# Fitting a nanobody to a bacterial DUF488 domain-containing protein

This site on a bacterial DUF488 domain-containing protein poses a problem of mixed chemistry. Its mostly helical surface carries greasy isoleucines among acidic, basic and polar side chains, so a binder has to cover hydrocarbon without stranding nearby charges. All structures and binding effects here are computed from modelled interfaces, not measured.

Target: MRIYTIGFSKKSAEQFFGLLQNNNVTKLIDVRLNTQSQLSGFAKGRDLAYFLKKICNIEYKHFPELAPSKELLNDYRKKFITWEEYVIIYNSLISKRNKLQSFQVEHFVNACLLCSEATPEQCHRRLAAEFLAEFDSRLEIIHL

Starting nanobody: EVQLVESGGGLVQAGGSLRLSCVASGIILEDHVMAWYRQPPGNERDWVATIDDPYTAYADSVKGRFTVSRDNAKNTLYLQMNSLEPEDTATYYCWDYNSRIWGQGTLVTVSS

This is the structural model for those sequences.
């Protein structure tokens, strides 16, 4: 069982959609706080959903329950907190959001978590994938 | 009003231990992300440790020597500092991430 992550920064549309196709991703789960960013034209939420369907036959879903809060994101971008502090606050945040219901791991099998960053090392998409993998040790994380 | 009051600072020899306390009022400490920072003389504040149960994190310079904890019944945050080094000399501050409130600080001096 696999879960994927991907970022759109520093990728062409060809590279981005090709990675999703070549790995047989069935669903893109957008964990960004703001999906209407102007950074990459193909990554605007409504347009992205259309391109995923037409190019890859991939479902799109925005899942803000795995996004950072606006405060956390701003604090990190402004350098008020370190990445290590970000990790603690983010993990606490999503565990509290998930208190009243479990994540259903089946919904994330062969899915790909999306955020903007080019690499996963300092990106919440990695933390989100690691959180989901705690529910089922068979879930292998693959960063695209 | 949110208030954070640190105590437990003082002069200690290298290799020694201290426990700092931060008593909170105006918040339920258990519900907040709490942290310790320190400001060495003539320098900026540096992050030391953060707690939001069950999660804790530490700066590399203090890992294995310092432990952050809290007593929710006393609404108090602690920093247990072991194996103190002269480089740990600083004013230590309690910080509530959620309210953005700092304590007044408590001075720790570690002598050689």
């Amino acid at each position: 069982m696999r879960i994927y992550t991907i970022g759109f920064s520093k990728k062409s549309a060809e590279q981005f959609f090709g990675l999703l196709q070549n790995n047989n991703v069935t669903k893109l789960i957008d964990v960004r706080l703001n999906t209407q960013s102007q950074l990459s034209g193909f990554a605007k939420g409504r347009d992205l959903a259309y391109f995923l369907k037409k190019i890859c036959n991939i479902e799109y879903k925005h899942f803000p329950e795995l996004a950072p809060s606006k405060e956390l994101l701003n604090d990190y971008r402004k350098k008020f907190i370190t990445w290590e502090e970000y990790v603690i606050i983010y993990n606490s945040l999503i565990s509290k959001r998930n208190k009243l219901q479990s994540f259903q791991v089946e919904h994330f099998v062969n899915a790909c978590l999306l955020c903007s960053e080019a690499t996963p090392e300092q990106c919440h998409r990695r933390l989100a994938a690691e959180f989901l993998a705690e529910f089922d040790s068979r879930l292998e994380i693959i960063h695209l | 009003e949110v208030q954070l009051v640190e105590s437990g600072g003082g002069l200690v020899q290298a290799g020694g231990s201290l426990r700092l306390s931060c008593v909170a009022s105006g918040i339920i400490l258990e519900d907040h992300v709490m942290a310790w920072y320190r400001q060495p003389p003539g320098n900026e504040r540096d992050w030391v440790a953060t707690i939001d149960d069950p999660y804790t994190a530490y700066a590399d310079s203090v890992k294995g020597r310092f432990t952050v904890s809290r007593d929710n019944a006393k609404n108090t945050l602690y920093l247990q500092m072991n194996s103190l080094e002269p480089e740990d000399t600083a004013t230590y501050y309690c910080w509530d991430y959620n309210s953005r409130i700092w304590g007044q600080g408590t001075l720790v001096t570690v002598s050689s």

Numbering runs sequentially along each chain, not by an antibody scheme. Every change is made in the binder, on the best design so far, which I call the working design.

## Candidate 1

Histidine goes in place of Asp52, asparagine in place of Tyr97 and glutamate in place of Arg100. Asp52 hydrogen-bonds to the target's Ser92 and pairs with its Lys96. Tyr97 touches the target's Ile89 and hydrogen-bonds to Asp75, which also pairs with Arg100.

The takeaway is that predicted binding deteriorates. No reliable pose emerges. Losing both salt bridges and facing one acid with another could explain it, though no change is isolated.

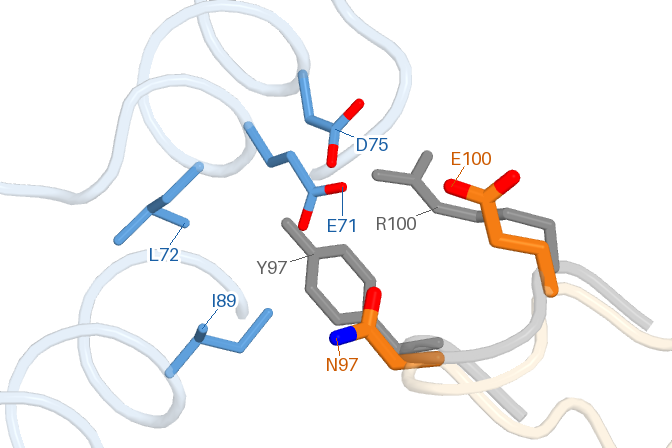
Asn97 and Glu100 overlaid on the earlier pose near Glu71, Asp75 and Ile89, with old side chains gray, new ones orange and target residues blue. Here and below, any dashes link polar atoms that lie close in one sampled model; the text counts only contacts that most of the models share.

## Candidate 2

Next is glycine in place of Ala57, a CDR2 residue resting against the target's Ile88.

With this introduced, binding is expected to improve, and it becomes the working design. Gly57 only grazes Ile88, while the binder's Tyr55 trades that isoleucine for the target's Ser95. Removing the methyl group may let the loop settle differently.

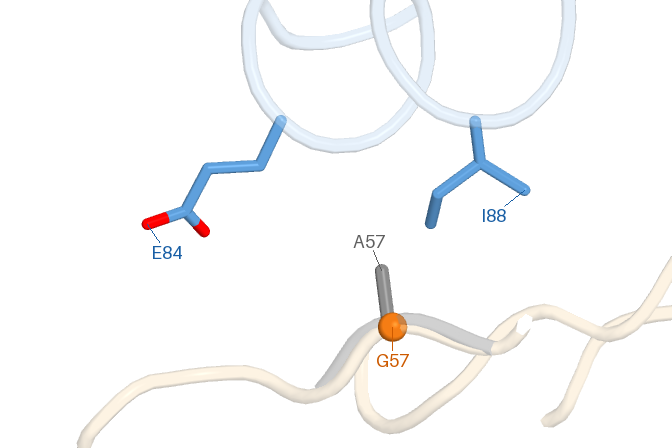
Glycine in place of Ala57, beside the target's Glu84 and Ile88.

## Candidate 3

Here we have threonine in place of Ile28, glutamine in place of Asp52 and phenylalanine in place of Tyr97. Ile28 has no lasting contact, Asp52 holds the target's Ser92 and Lys96, and Tyr97 meets its Asp75, Ile81 and Ile89.

Engineered into the working design, these greatly loosen predicted binding. The pose is uncertain. Glutamine lacks the charge and phenylalanine the hydroxyl, and either loss could matter.

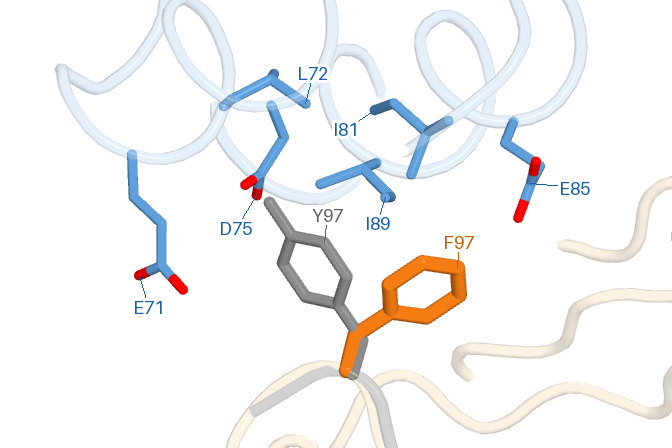
Phe97 overlaid on the earlier pose near the target's Asp75, Ile81 and Ile89.

## Candidate 4

This one has proline in place of Thr56, which only brushes the target's Ile88.

It is predicted to bind far more weakly than the working design, and no trustworthy pose is found. So faint a contact doesn't explain the drop. Proline restricts the backbone, which may disturb CDR2 in this particular sequence.

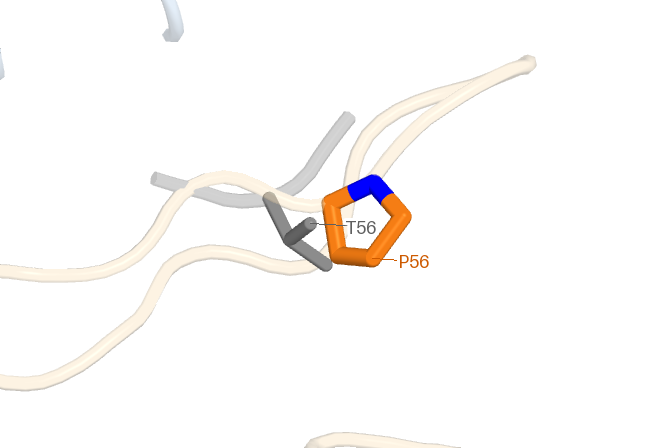
Proline in place of Thr56, with no target residue close enough to draw.

## Candidate 5

Aspartate goes in place of Tyr55, phenylalanine in place of Tyr58 and asparagine in place of Tyr97. Tyr55 lies against the target's Asn91, Ser92 and Ser95, Tyr58 skims its Glu84, and Tyr97 meets its Asp75, Ile81 and Ile89.

Relative to the working design, the model strongly disfavors this complex and cannot place it reliably. Swapping two contacting rings for small polar groups probably gives up much buried surface.

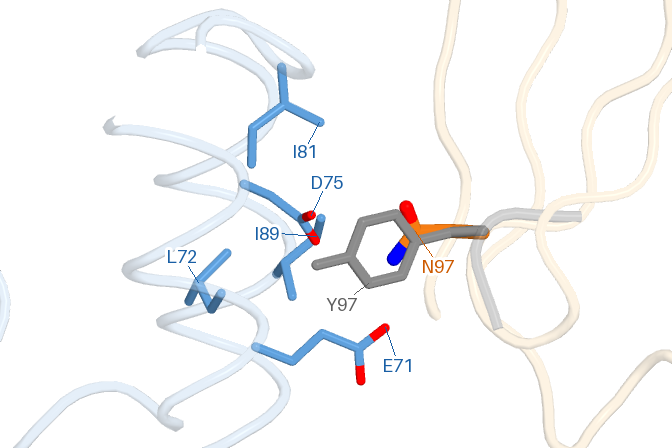
Asn97 overlaid on the earlier pose near the target's Asp75, Ile81 and Ile89.

## Candidate 6

Now try alanine in place of Val33, isoleucine in place of Met34 and proline in place of Thr56. Val33 sits against the target's Ile89, Met34 has no regular contact, and Thr56 brushes the target's Ile88.

The takeaway this time is a large predicted improvement, and all three changes enter the working design. Ala33 still meets Ile89, Ile34 stays off the target, and Pro56 grazes Ile88. The binder's Asp53 gains a backbone hydrogen bond to the target's Ser92. Tyr97 leaves the target's Asp75 to hydrogen-bond with Glu85, and Tyr55 loses the target's Ser95.

A smaller side chain at 33 may let the binder reseat, but no single change can take the credit. Since proline alone fared badly, its effect appears to depend on the accompanying changes.

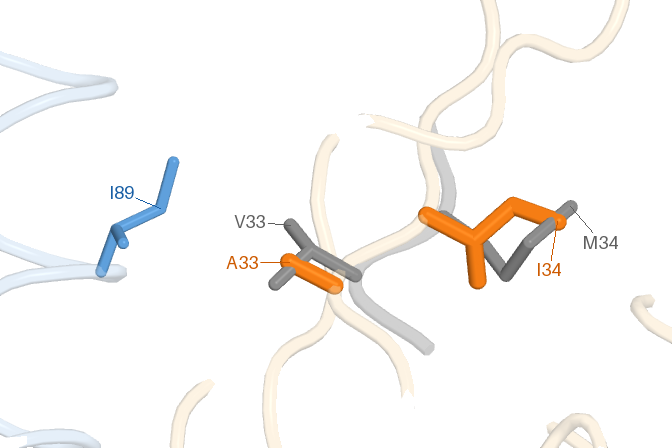
Alanine in place of Val33 and isoleucine in place of Met34, with the target's Ile89.

## Candidate 7

Tyrosine goes in place of Ala33, lysine in place of Gly57 and methionine in place of Tyr97. Ala33 touches the target's Ile89, Gly57 grazes its Ile88, and Tyr97 covers its Ile81 and Ile89 while bonding to Glu85.

If these are introduced, binding is expected to weaken sharply. The pose is unresolved. Bulk at 33 and 57 may crowd the isoleucines, and methionine cannot replace the hydroxyl's bond.

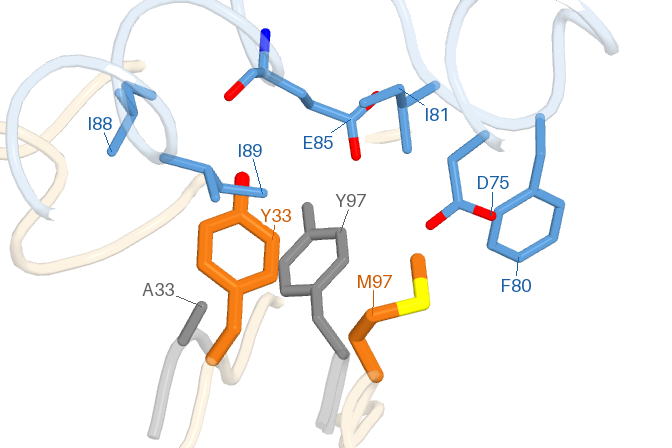
Met97 and Tyr33 overlaid on the earlier pose near the target's Ile81, Glu85, Ile88 and Ile89.

## Candidate 8

Consider serine in place of Thr50, which leans on the target's Ile88.

Engineered into the working design, it roughly preserves predicted binding and is not carried forward. Ser50 only skims the target's Glu85 and Ile88, suggesting that threonine's methyl group contributes little.

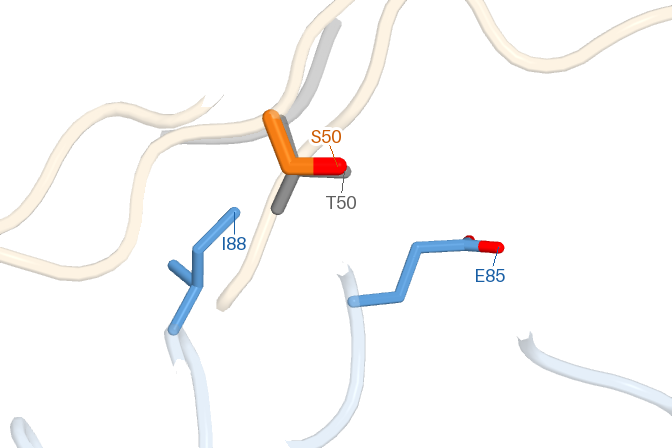
Serine in place of Thr50, beside the target's Glu85 and Ile88.

## Candidate 9

Here it is leucine in place of Ile34, a CDR1 residue with no persistent target contact.

This binder is predicted to bind more strongly and becomes the working design. Leu34 also stays off the target, so contacts don't explain the gain. This position usually faces a nanobody's core, where leucine might support the loop better.

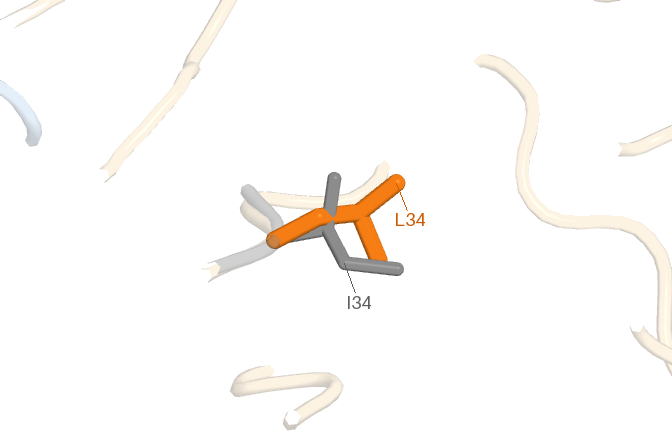
Leucine in place of Ile34, with no target residue close enough to draw.

## Candidate 10

Threonine goes in place of Ile28, glycine in place of Asp53 and alanine in place of Gly57. Ile28 makes no stable contact, Asp53 has a backbone hydrogen bond to the target's Ser92, and Gly57 grazes its Ile88.

Relative to the working design, these seem to strongly disfavor the modelled complex, leaving no dependable pose. Alanine reverses an earlier gain and glycine may slacken CDR2, but the effects can't be separated.

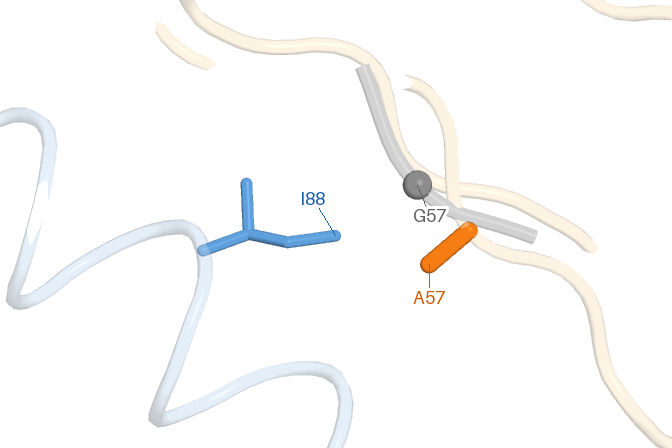
Alanine in place of Gly57, beside the target's Ile88.

## Candidate 11

This candidate has tryptophan in place of Ala33, methionine in place of Thr50 and glutamine in place of Tyr97. Ala33 meets the target's Ile89, Thr50 its Ile88, and Tyr97 its Ile81, Ile89 and Glu85.

The takeaway: predicted binding deteriorates badly. No convincing pose forms. Two larger side chains may overfill the space over the isoleucines, while glutamine gives up the ring that covers them.

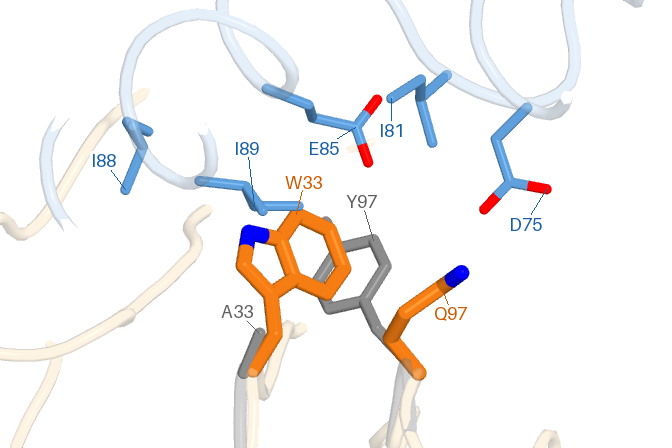
Gln97 and Trp33 overlaid on the earlier pose near the target's Ile81, Glu85, Ile88 and Ile89.

## Candidate 12

Next comes proline in place of Asp52, which grips the target's Ser92 through side-chain and backbone hydrogen bonds and forms a salt bridge with its Lys96.

If proline is introduced here, binding is expected to weaken greatly. The pose becomes uncertain. Proline has no carboxylate for either partner and may also distort the loop.

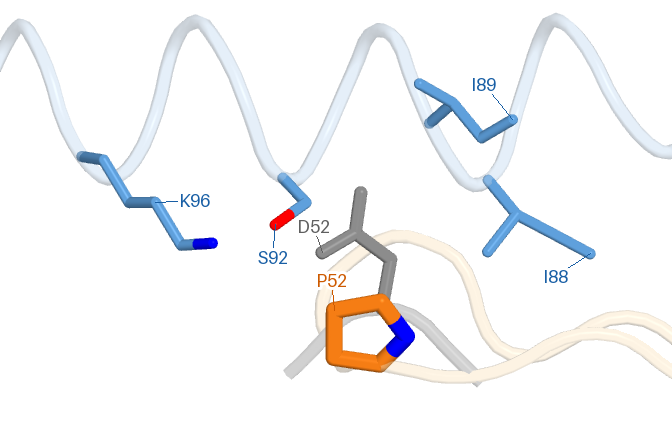
Pro52 overlaid on the earlier pose near the target's Ser92 and Lys96.

## Candidate 13

Take arginine in place of Tyr97, whose ring covers the target's Ile81 and Ile89 and whose hydroxyl bonds to its Glu85.

Engineered into the working design, it markedly loosens predicted binding, with no credible pose. Despite the nearby acids, a flexible cation seems a poor substitute for a ring lying on hydrocarbon.

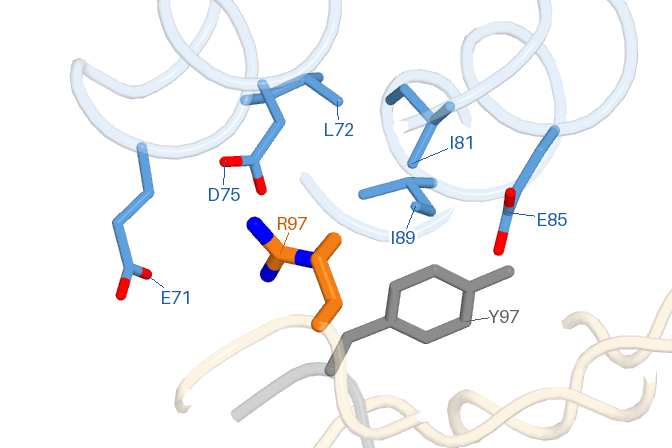
Arginine in place of Tyr97, near the target's Asp75, Ile81, Glu85 and Ile89.

## Candidate 14

Here phenylalanine goes in place of Arg100, the CDR3 partner of the target's Asp75.

This binder is computed to bind much more weakly than the working design and cannot be placed with confidence. The likely cost is the salt bridge, which a nonpolar ring cannot make.

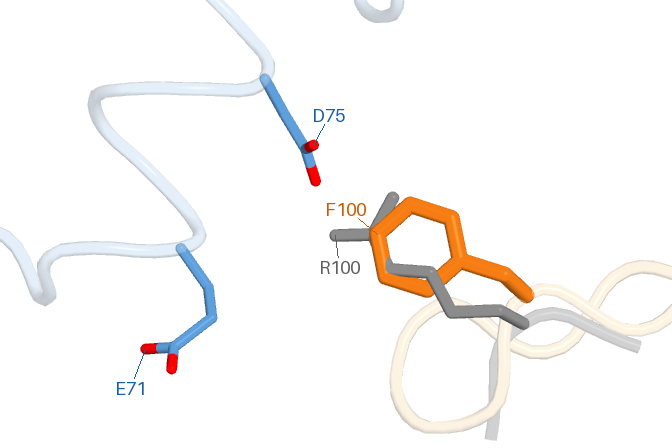
Phe100 overlaid on the earlier pose near the target's Glu71 and Asp75.

## Candidate 15

Asparagine goes in place of Asp31, isoleucine in place of Pro56 and tryptophan in place of Tyr97. Asp31 skims the target's Lys96, Pro56 grazes its Ile88, and Tyr97 engages its Ile81, Ile89 and Glu85.

Relative to the working design, the prediction strongly disfavors this complex, and its pose is doubtful. Tryptophan may fit tyrosine's space poorly, though the lost charge or altered loop could equally be responsible.

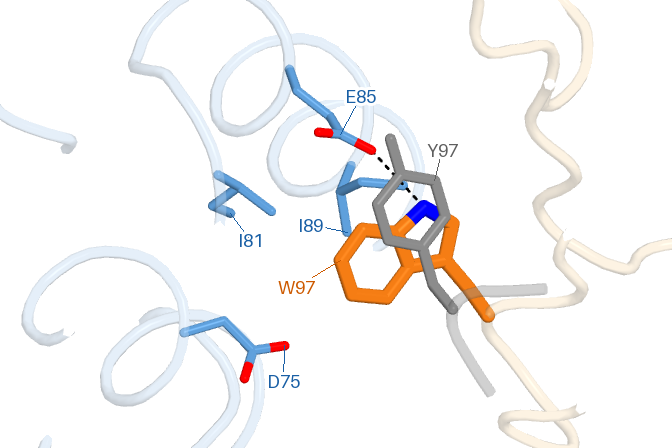
Tryptophan in place of Tyr97, near the target's Ile81, Glu85 and Ile89.

## Candidate 16

Now consider tyrosine in place of Arg100, which forms the salt bridge to the target's Asp75.

The takeaway is a steep fall in predicted binding, again without a reliable pose. Tyrosine can donate a hydrogen bond yet fares poorly like phenylalanine, which suggests that arginine's charge or reach is what matters.

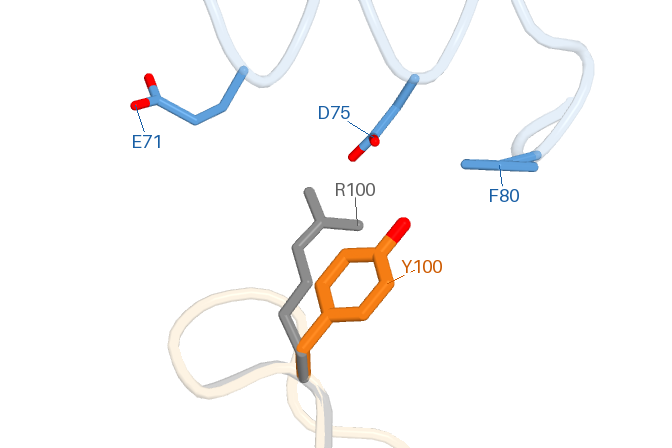
Tyr100 overlaid on the earlier pose near the target's Glu71, Asp75 and Phe80.

## What this target wants from a binder

The best design overall is candidate 9, carrying Ala33, Leu34, Pro56 and Gly57. It is predicted to bind far better than the starting nanobody, with a confidently modelled interface.

Final nanobody: EVQLVESGGGLVQAGGSLRLSCVASGIILEDHALAWYRQPPGNERDWVATIDDPYPGYADSVKGRFTVSRDNAKNTLYLQMNSLEPEDTATYYCWDYNSRIWGQGTLVTVSS

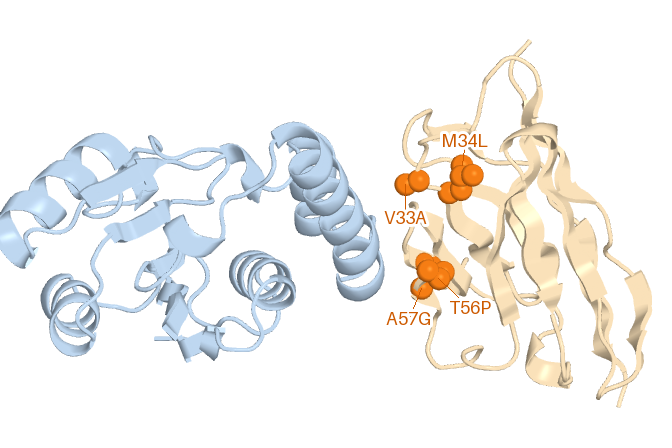
The final complex, with the target pale blue, the binder pale orange and side chains that differ from the start as orange spheres.

The predictions favor close cover of the target's isoleucines, with polar partners around them. The binder's Tyr97 lies over the target's Ile81 and Ile89 while bonding to Glu85, Ala33 meets Ile89, and Thr50 meets Ile88, although serine serves about as well there. In the binder's framework, Tyr37 bonds to the target's Glu85, and Trp47 rests on its Glu84, Glu85 and Ile88; neither position was varied.

At the edges, the models favor an acid at binder position 52 for the target's Ser92 and Lys96, and arginine at 100 for its Asp75. The binder's Asp53 adds a backbone bond to the target's Ser92, and Tyr55 covers its Asn91 and Ser92. The gains come from positions with little or no side-chain contact: glycine at 57, leucine at 34, and alanine at 33 with proline at 56 as part of a combined change.

The predictions argue against removing either salt bridge, replacing Tyr97, or adding proline at 56 without its accompanying changes. Bulk at binder positions 33, 50 and 57 also looks unfavorable, though that evidence, like most of the evidence at 97, comes from candidates with several changes at once.